# Shaping a helical minibinder against a phage integrase family protein

The target is a phage integrase family protein from *Neobacillus bataviensis*, possibly a single domain of it.

Target sequence: MYKYAVNEGIISSNPFNRISLLKEQKPMIKTYSTEDIKKIINFFNGKDFLSIRNKTMMMTFIETGIRSSELRNIRVNDVFEDSIRILGKGNKVRFVAISLPLRKQMIRYQRARNSLLGDKNCEWYFISNTGKYLKLGAMKHIIEKLYKLNLPVQPTFHNFRRFYAQQM

Starting minibinder, 68 residues: QEEDEDDEALAAPLFVAYLKLRQARRRGASNPEKLEELMKEYEELSERFLEEEAAFEEEEEKKKKKKQ

A model of the two together, with the target as the first chain:
Amino acid sequence: MYKYAVNEGIISSNPFNRISLLKEQKPMIKTYSTEDIKKIINFFNGKDFLSIRNKTMMMTFIETGIRSSELRNIRVNDVFEDSIRILGKGNKVRFVAISLPLRKQMIRYQRARNSLLGDKNCEWYFISNTGKYLKLGAMKHIIEKLYKLNLPVQPTFHNFRRFYAQQM
Amino acid sequence: QEEDEDDEALAAPLFVAYLKLRQARRRGASNPEKLEELMKEYEELSERFLEEEAAFEEEEEKKKKKKQ
């Protein structure tokens, strides 16, 4: 039976001083359970623009496993009925399929986006509450809000992408 | 208030049902009974979800026509 996991691993110089910095070692690495995923999605159940946007972004991020930069760089013209065109590393284009629940959530987001923008236009699909490009800091803020859920696996970009990799 | 959240009550369960079904299919193998069970669950949630979305869209269309 395995009992070890390295939670931090930041120290190697003096083991006696570092015992308190090493968290409980566990024999296996956890990822998000389906219950955890439900809690994450439901965290953004509000009817306001930001809740709808954040729910859509998290569903997209979790389902597709794309990078935060790729998510923020999705253009309106990159979104199709059943897929999203992603411009990846090295300017390589790929298409990712989207599920029924994500597609319907994207329709809800499109309506909220249209209401926010009015007559304005923005080429970016996911926008700030002022109708502009979303910087990395905004995405970090969204992830940090999830800390309130006290999940067994901390909400981080890395852990969400690891969840996707294990799903596949 | 709880009534206002009912339309979104199925989104998370449906999303998780999709993820479970996708994972089962990609692993290739098969417990055919489990795969059939996951597909049935997803289809039932999908039908309920689509019915609620259609009712919501019908109501939104009535609001737009009244504004004309």
């Amino acid at each position: 039976m395995y009992k070890y996991a390295v939670n931090e691993g930041i120290i190697s110089s003096n083991p006696f001083n570092r015992i308190s910095l090493l968290k409980e070692q566990k024999p296996m690495i956890k990822t998000y359970s389906t219950e955890d995923i439900k809690k994450i999605i439901n965290f953004f159940n509000g009817k306001d623009f930001l809740s709808i946007r954040n729910k859509t972004m998290m569903m997209t991020f979790i389902e597709t496993g794309i990078r935060s930069s790729e998510l923020r760089n999705i253009r309106v013209n990159d979104v199709f009925e059943d897929s999203i065109r992603i411009l990846g590393k090295g300017n390589k284009v790929r298409f990712v399929a989207i599920s029924l629940p994500l597609r319907k959530q994207m329709i809800r987001y499109q309506r909220a986006r249209n209401s926010l923008l009015g007559d304005k236009n923005c080429e970016w699909y996911f926008i700030s509450n002022t109708g502009k490009y979303l910087k990395l800091g905004a995405m970090k803020h969204i992830i940090e809000k999830l800390y309130k859920l006290n999940l067994p696996v901390q909400p981080t970009f890395h852990n969400f992408r690891r969840f996707y990799a294990q799903q596949m | 208030q709880e009534e206002d959240e009912d339309d979104e009550a199925l989104a998370a369960p449906l999303f998780v049902a999709y993820l479970k079904l996708r994972q089962a299919r990609r692993r290739g193998a098969s417990n055919p009974e489990k795969l059939e069970e996951l597909m049935k669950e997803y289809e039932e949630l999908s039908e309920r979800f689509l019915e609620e979305e259609a009712a919501f869209e019908e109501e939104e269309e009535k609001k737009k026509k009244k504004k004309q």

The site is mostly helical. It includes a hydrophobic patch formed by target Ile37, Ile41, Met59 and Ile62, the acidic Glu63, a stretch from Ser99 to Arg111 bearing several basic side chains, and the target's C-terminal end. The binder's first helix supplies most of the contacts, while its second lies against target Leu100, Lys104 and Arg108.

All structures and effects on binding described here are computed, reflecting how a structure prediction model judges the interface, and none is measured. Each variant makes one change to the best design so far and is compared with it.

## The contact face of the first helix

V16I enlarges binder Val16, which rests against target Thr34, Ile37 and Lys38. Predicted affinity decreases, and valine stays. The variant has no reliable placement on the target, but a plausible reading is that this space has little room for an extra carbon.

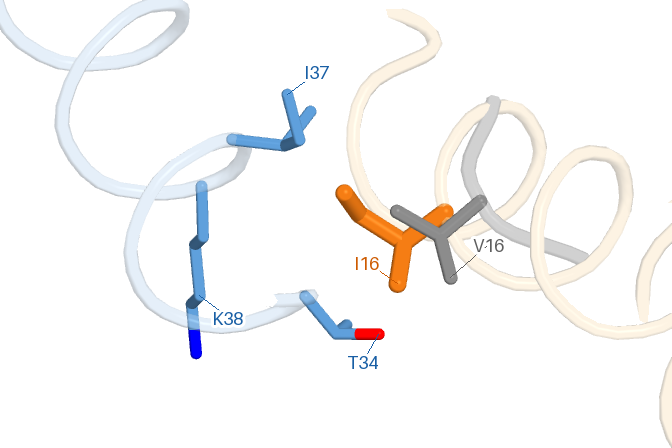
V16I beside target Thr34, Ile37 and Lys38, with the old side chain gray, the new one orange and target residues blue. The close-ups each come from a single predicted structure, whose polar contacts are dashed; some don't hold up in repeat predictions, and the text doesn't count them.

F15W puts a larger ring system in place of binder Phe15, which nestles among target Ile37, Ile41, Met59, Ile62, Glu63 and Pro101. The variant scores below the starting design and is dropped. Its binding mode is uncertain; the indole may be too broad for this largely hydrophobic pocket.

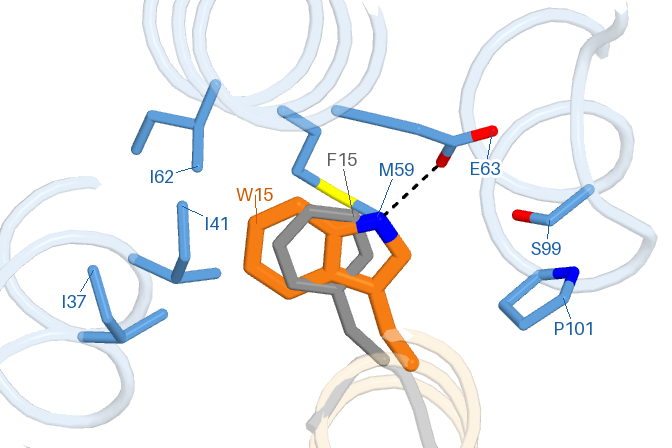
F15W among target Ile37, Ile41, Met59, Ile62 and Pro101.

R27S shortens binder Arg27, which only grazes target Gln166. The result is a predicted loss, so arginine remains. No dependable complex emerges, and so faint an original contact does not explain the outcome.

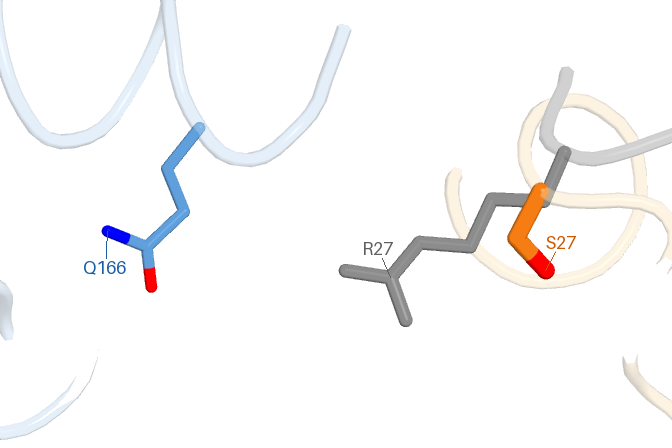
R27S next to target Gln166.

A12G removes the methyl group that binder Ala12 sets against target Lys38 and Ile41. This is predicted to be severely damaging and is discarded. The binder is no longer placed with confidence. Glycine probably costs both a close nonpolar contact and helix stability, since its flexible backbone favors unfolding.

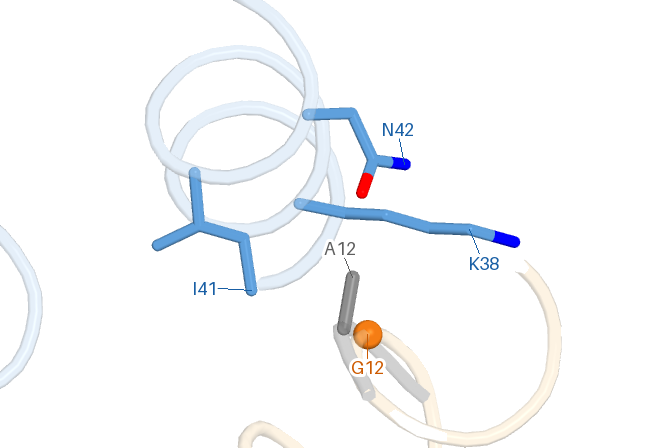
A12G with target Lys38, Ile41 and Asn42.

Y18R introduces a positive charge at binder Tyr18, which lies against target Glu63 and Ser99. Predicted affinity decreases sharply, and tyrosine is retained. Although arginine could in principle pair with the glutamate, no trustworthy arrangement appears. The aromatic ring may offer a broad surface that a flexible, charged chain cannot match.

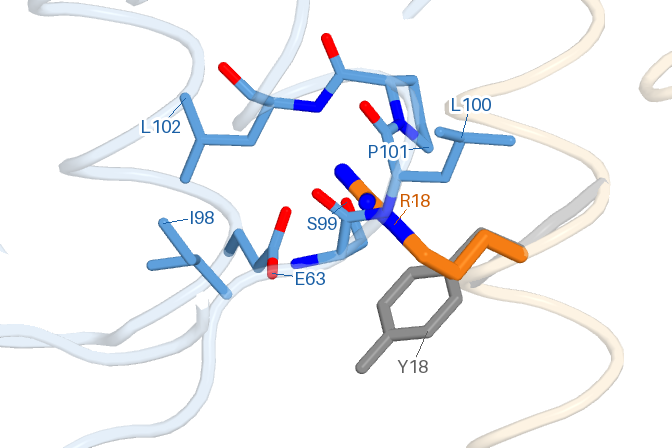
Y18R laid onto the earlier design's pose, near target Glu63, Ser99 and Pro101.

R22M removes the charge of binder Arg22, which hydrogen bonds to the backbone of target Glu63 and touches target Met168. The variant scores below the starting design and is set aside. Its geometry is unresolved, but methionine's side chain cannot donate a hydrogen bond, a likely source of the loss.

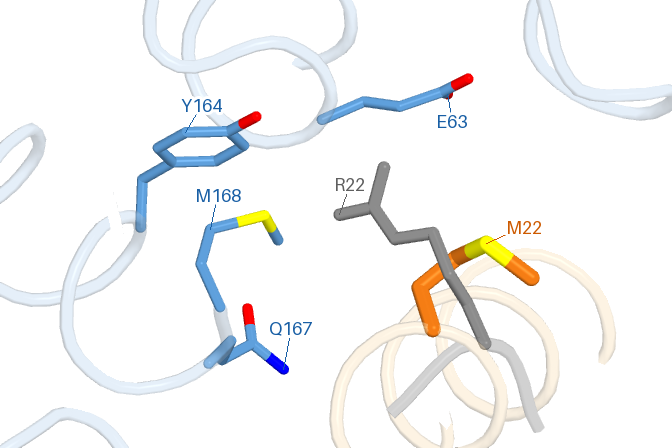
R22M with target Glu63, Tyr164, Gln167 and Met168.

F15I returns to binder Phe15, exchanging the ring seated in the target's hydrophobic patch for a smaller, branched group. A predicted loss follows, leaving the starting design in place. The model cannot settle on a complex. Together with the tryptophan result, this suggests that the pocket selects for size and shape as well as hydrophobicity.

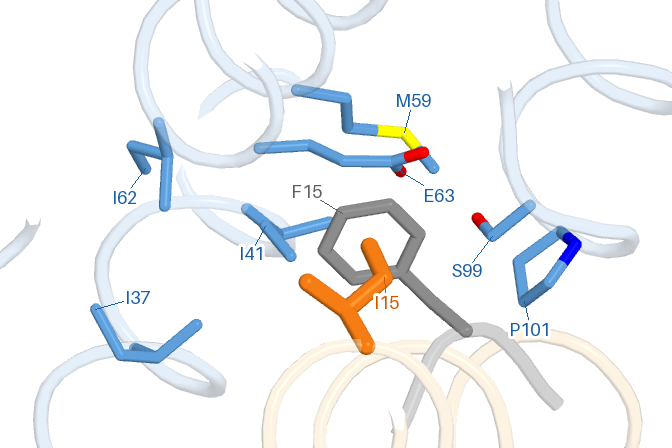
F15I among target Ile37, Ile41, Met59, Ile62 and Pro101.

K20Q replaces binder Lys20, which leans on target Thr34, with a neutral amide. Predicted affinity increases, and the change is carried forward. Gln20 still meets Thr34. Elsewhere, binder Glu8 gains contact with target Arg108, and binder Leu14 and Phe49 reach target Leu100, while binder Glu53 loses its salt bridge to Arg108. Removing a positive charge may suit this basic target, or the binder may simply sit a little differently.

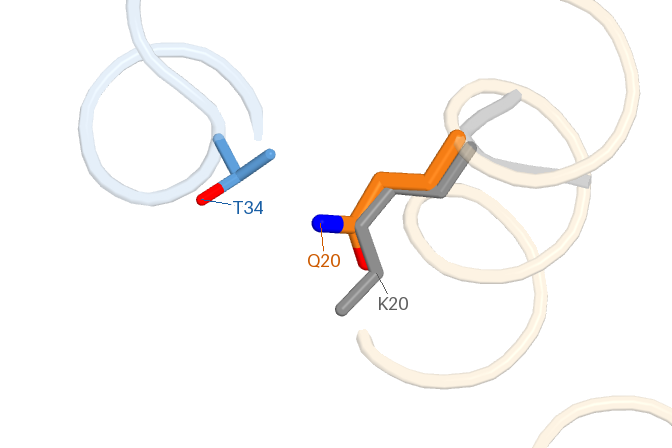
K20Q beside target Thr34.

Y18N, made in the design carrying Gln20, puts a short amide where binder Tyr18 covers target Glu63 and Ser99. It scores below that design and is not kept. Asn18 scarcely reaches either residue, and binder Glu8 loses both packing and a salt bridge with target Arg108. As with arginine, polarity seems a poor substitute for the ring.

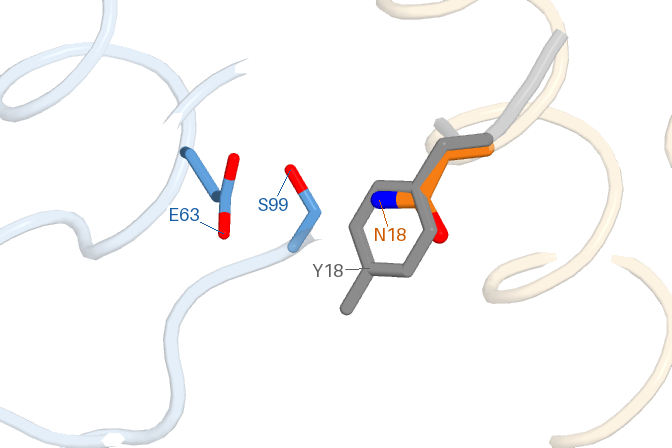
Y18N with target Glu63 and Ser99.

A12D places a carboxylate at binder Ala12, which in the current design contacts target Ile41. The predicted loss is large, and alanine stays. No reliable structure of the complex results. Pressing a charge against isoleucine would be costly, and aspartate, like glycine, supports a helix less well than alanine.

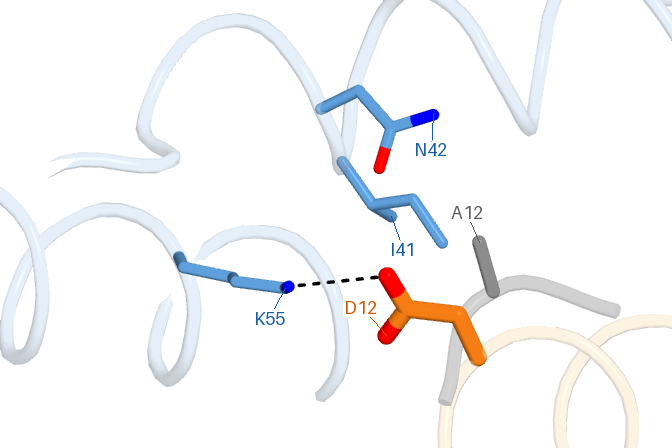
A12D near target Ile41, Asn42 and Lys55.

V16I now appears alongside Gln20, at a point when binder Val16 still touches target Thr34, Ile37 and Lys38. The variant scores far below the best design so far and is dropped. Its placement is again uncertain. Losses in both backgrounds strengthen the inference that valine already fills the available room.

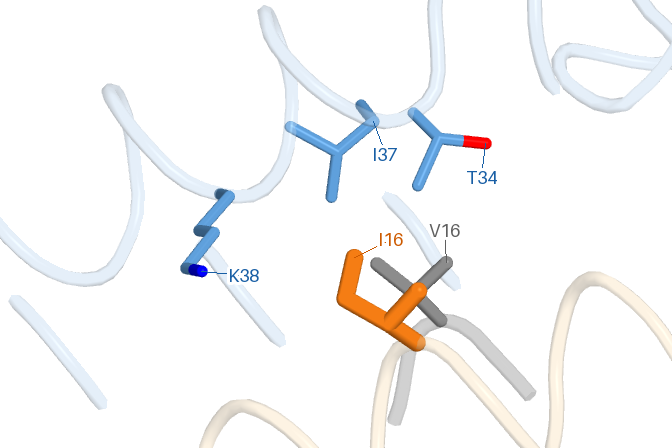
V16I with target Thr34, Ile37 and Lys38.

## The flank from target Leu100 to Arg111

L14A trims binder Leu14, a first-helix residue lying over target Leu100 and Pro101. Predicted affinity decreases, so leucine remains. Ala14 keeps the Pro101 contact, and binder Tyr42 also meets that proline, but binder Phe49 parts from Leu100 and binder Glu8 no longer packs against target Arg108. A methyl group may be too small to support the same seating.

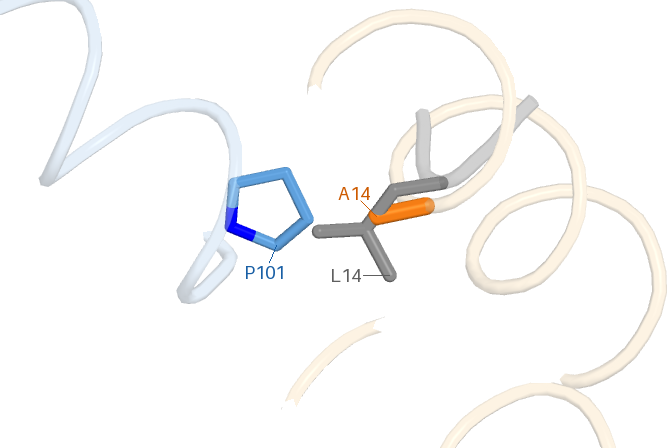
L14A beside target Pro101, with the old binder laid onto the new pose.

L14W instead enlarges the same binder leucine over target Leu100 and Pro101. This is predicted to be strongly damaging and is rejected. The model finds no convincing fit, perhaps because the rigid indole crowds the target surface. With alanine also disfavored, an intermediate size seems preferred.

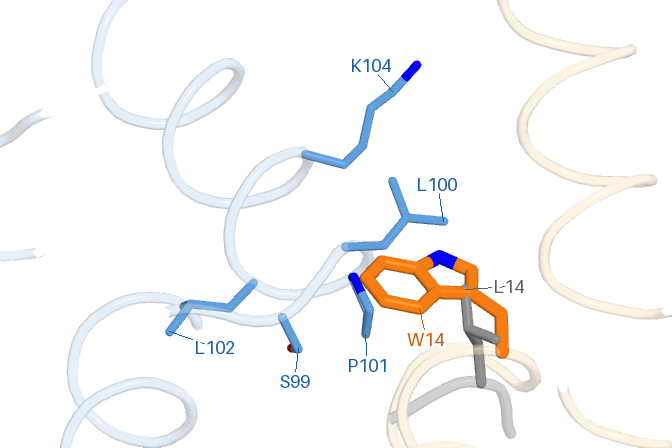
L14W laid onto the earlier design's pose, near target Leu100, Pro101 and Lys104.

E60R reverses the charge of binder Glu60, a second-helix residue with no persistent target contact. The result is a predicted gain, and Arg60 joins Gln20 in the best design so far. The new side chain lies near target Arg111, where like charges would ordinarily repel, so the contacts do not explain the gain. One possibility is reduced repulsion within the binder's own glutamate-rich helix.

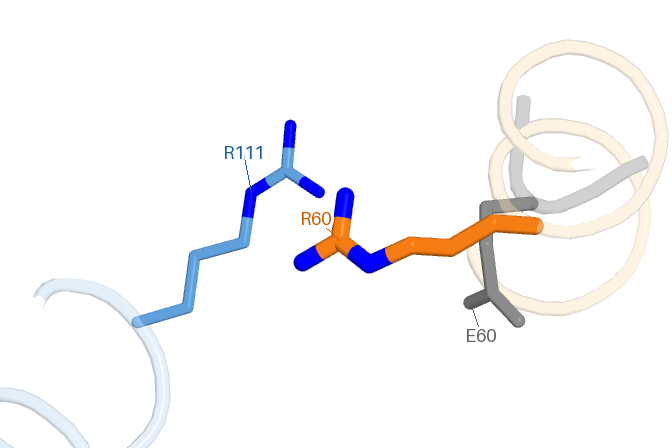
E60R near target Arg111, with the old binder laid onto the new pose.

L14V modestly shortens binder Leu14, which now rests on target Pro101 alone. The change is predicted to be tolerated, scoring about the same, and leucine is retained. Val14 preserves the proline contact, and binder Phe49 gains one there too. A medium aliphatic side chain appears sufficient.

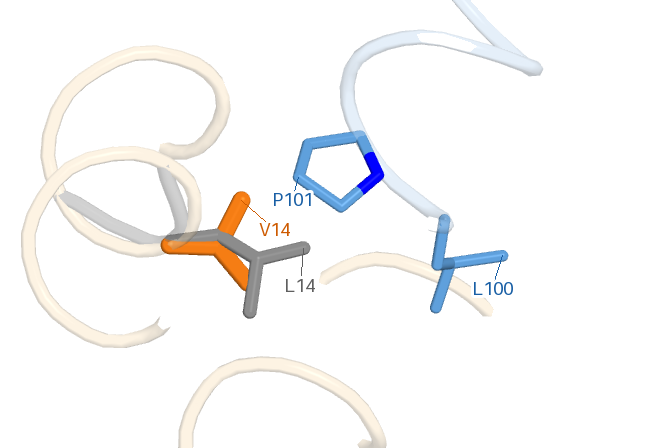
L14V with target Leu100 and Pro101.

Y42W enlarges binder Tyr42, which brushes target Leu100 and Pro101 from the second helix. The variant scores below the best design so far and is discarded. Trp42 makes no lasting contact with the target. Its bulk might disturb packing between the binder's helices, though the interface offers little evidence of a cause.

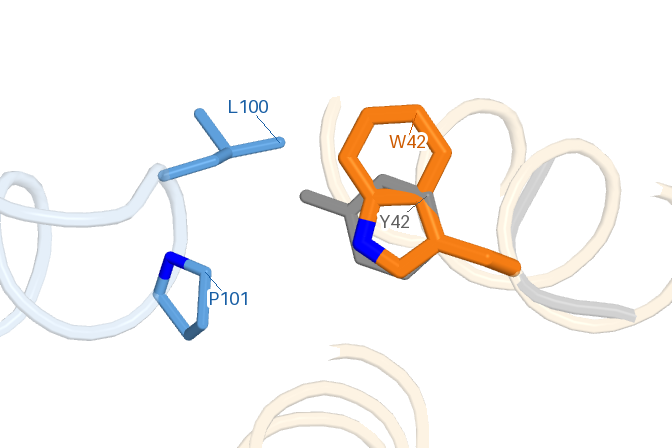
Y42W near target Leu100 and Pro101.

## The first helix and the target's C-terminal end

A17L adds nonpolar bulk at binder Ala17, which has no consistent contact with the target. It is predicted to be advantageous and is carried forward. Leu17 also stays clear of the target, but binder Gln23 gains a hydrogen bond to the backbone of target Gln166, and binder Phe49 settles against target Pro101. The benefit is probably indirect, perhaps through packing within the binder.

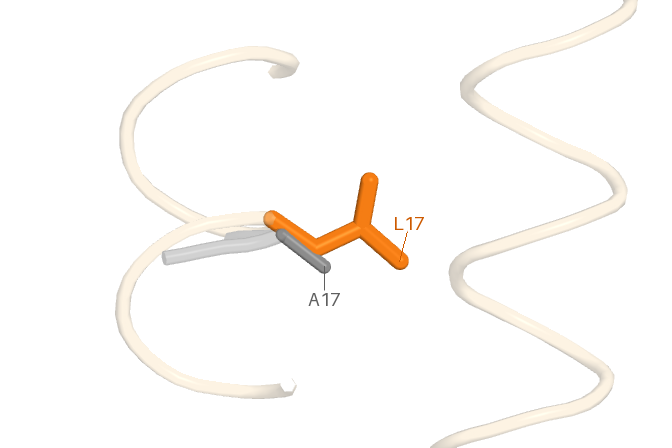
A17L, with no target residue close enough to be drawn.

R22L puts a branched hydrocarbon at binder Arg22, which still hydrogen bonds to the backbone of target Glu63 and contacts target Met168. Predicted affinity decreases steeply, and arginine stays. Leu22 keeps the Met168 contact but loses the hydrogen bond. Binder Gln23 also loses its bond to target Gln166, although binder Arg26 gains one to the backbone of target Ala165. The methionine and leucine results both suggest that nonpolar contact cannot replace arginine's polar tip.

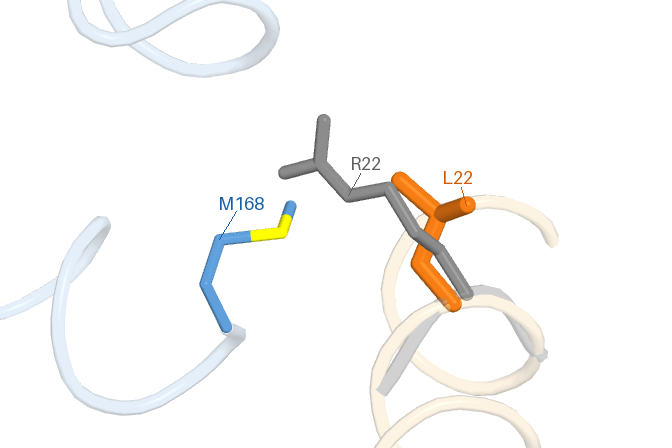
R22L beside target Met168, with the old binder laid onto the new pose.

## The interface as a whole

The best design overall carries A17L/K20Q/E60R. It scores far above the starting design, and its interface is predicted with confidence.

Final sequence: QEEDEDDEALAAPLFVLYLQLRQARRRGASNPEKLEELMKEYEELSERFLEEEAAFEEEREKKKKKKQ

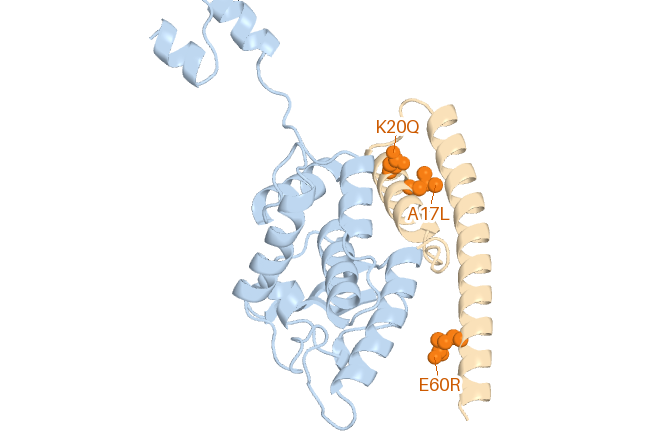
The final complex, with the target pale blue, the binder pale orange and side chains that differ from the start as orange spheres.

The predictions favor a first helix whose side chains closely match the target's hydrophobic patch: small, helix-forming Ala12, a phenyl ring at position 15 and compact Val16. Nearby, they favor a medium aliphatic residue at binder position 14 over target Pro101, aromatic binder Tyr18 against target Glu63 and Ser99, and binder Arg22 donating a hydrogen bond to the Glu63 backbone. Binder Arg27 is preferred to serine, and in the final model both it and Gln23 bond to the backbone of target Gln166.

On the flank, binder Phe49 and Leu50 cover target Leu100, while binder Glu8, Glu53 and Glu57 form salt bridges across the basic surface of target Lys55, Arg108 and Arg111. These roles rest on the modelled structure alone, since no variant changes those binder residues.

The predictions disfavor glycine or aspartate at binder position 12, isoleucine at 15 or 16, alanine at 14, tryptophan at 14, 15 or 42, loss of the ring at 18 and nonpolar replacements at 22. They favor preserving the central contacts and adjusting their surroundings, here with neutral Gln20 at the edge, Leu17 off the contact face and Arg60 on the second helix.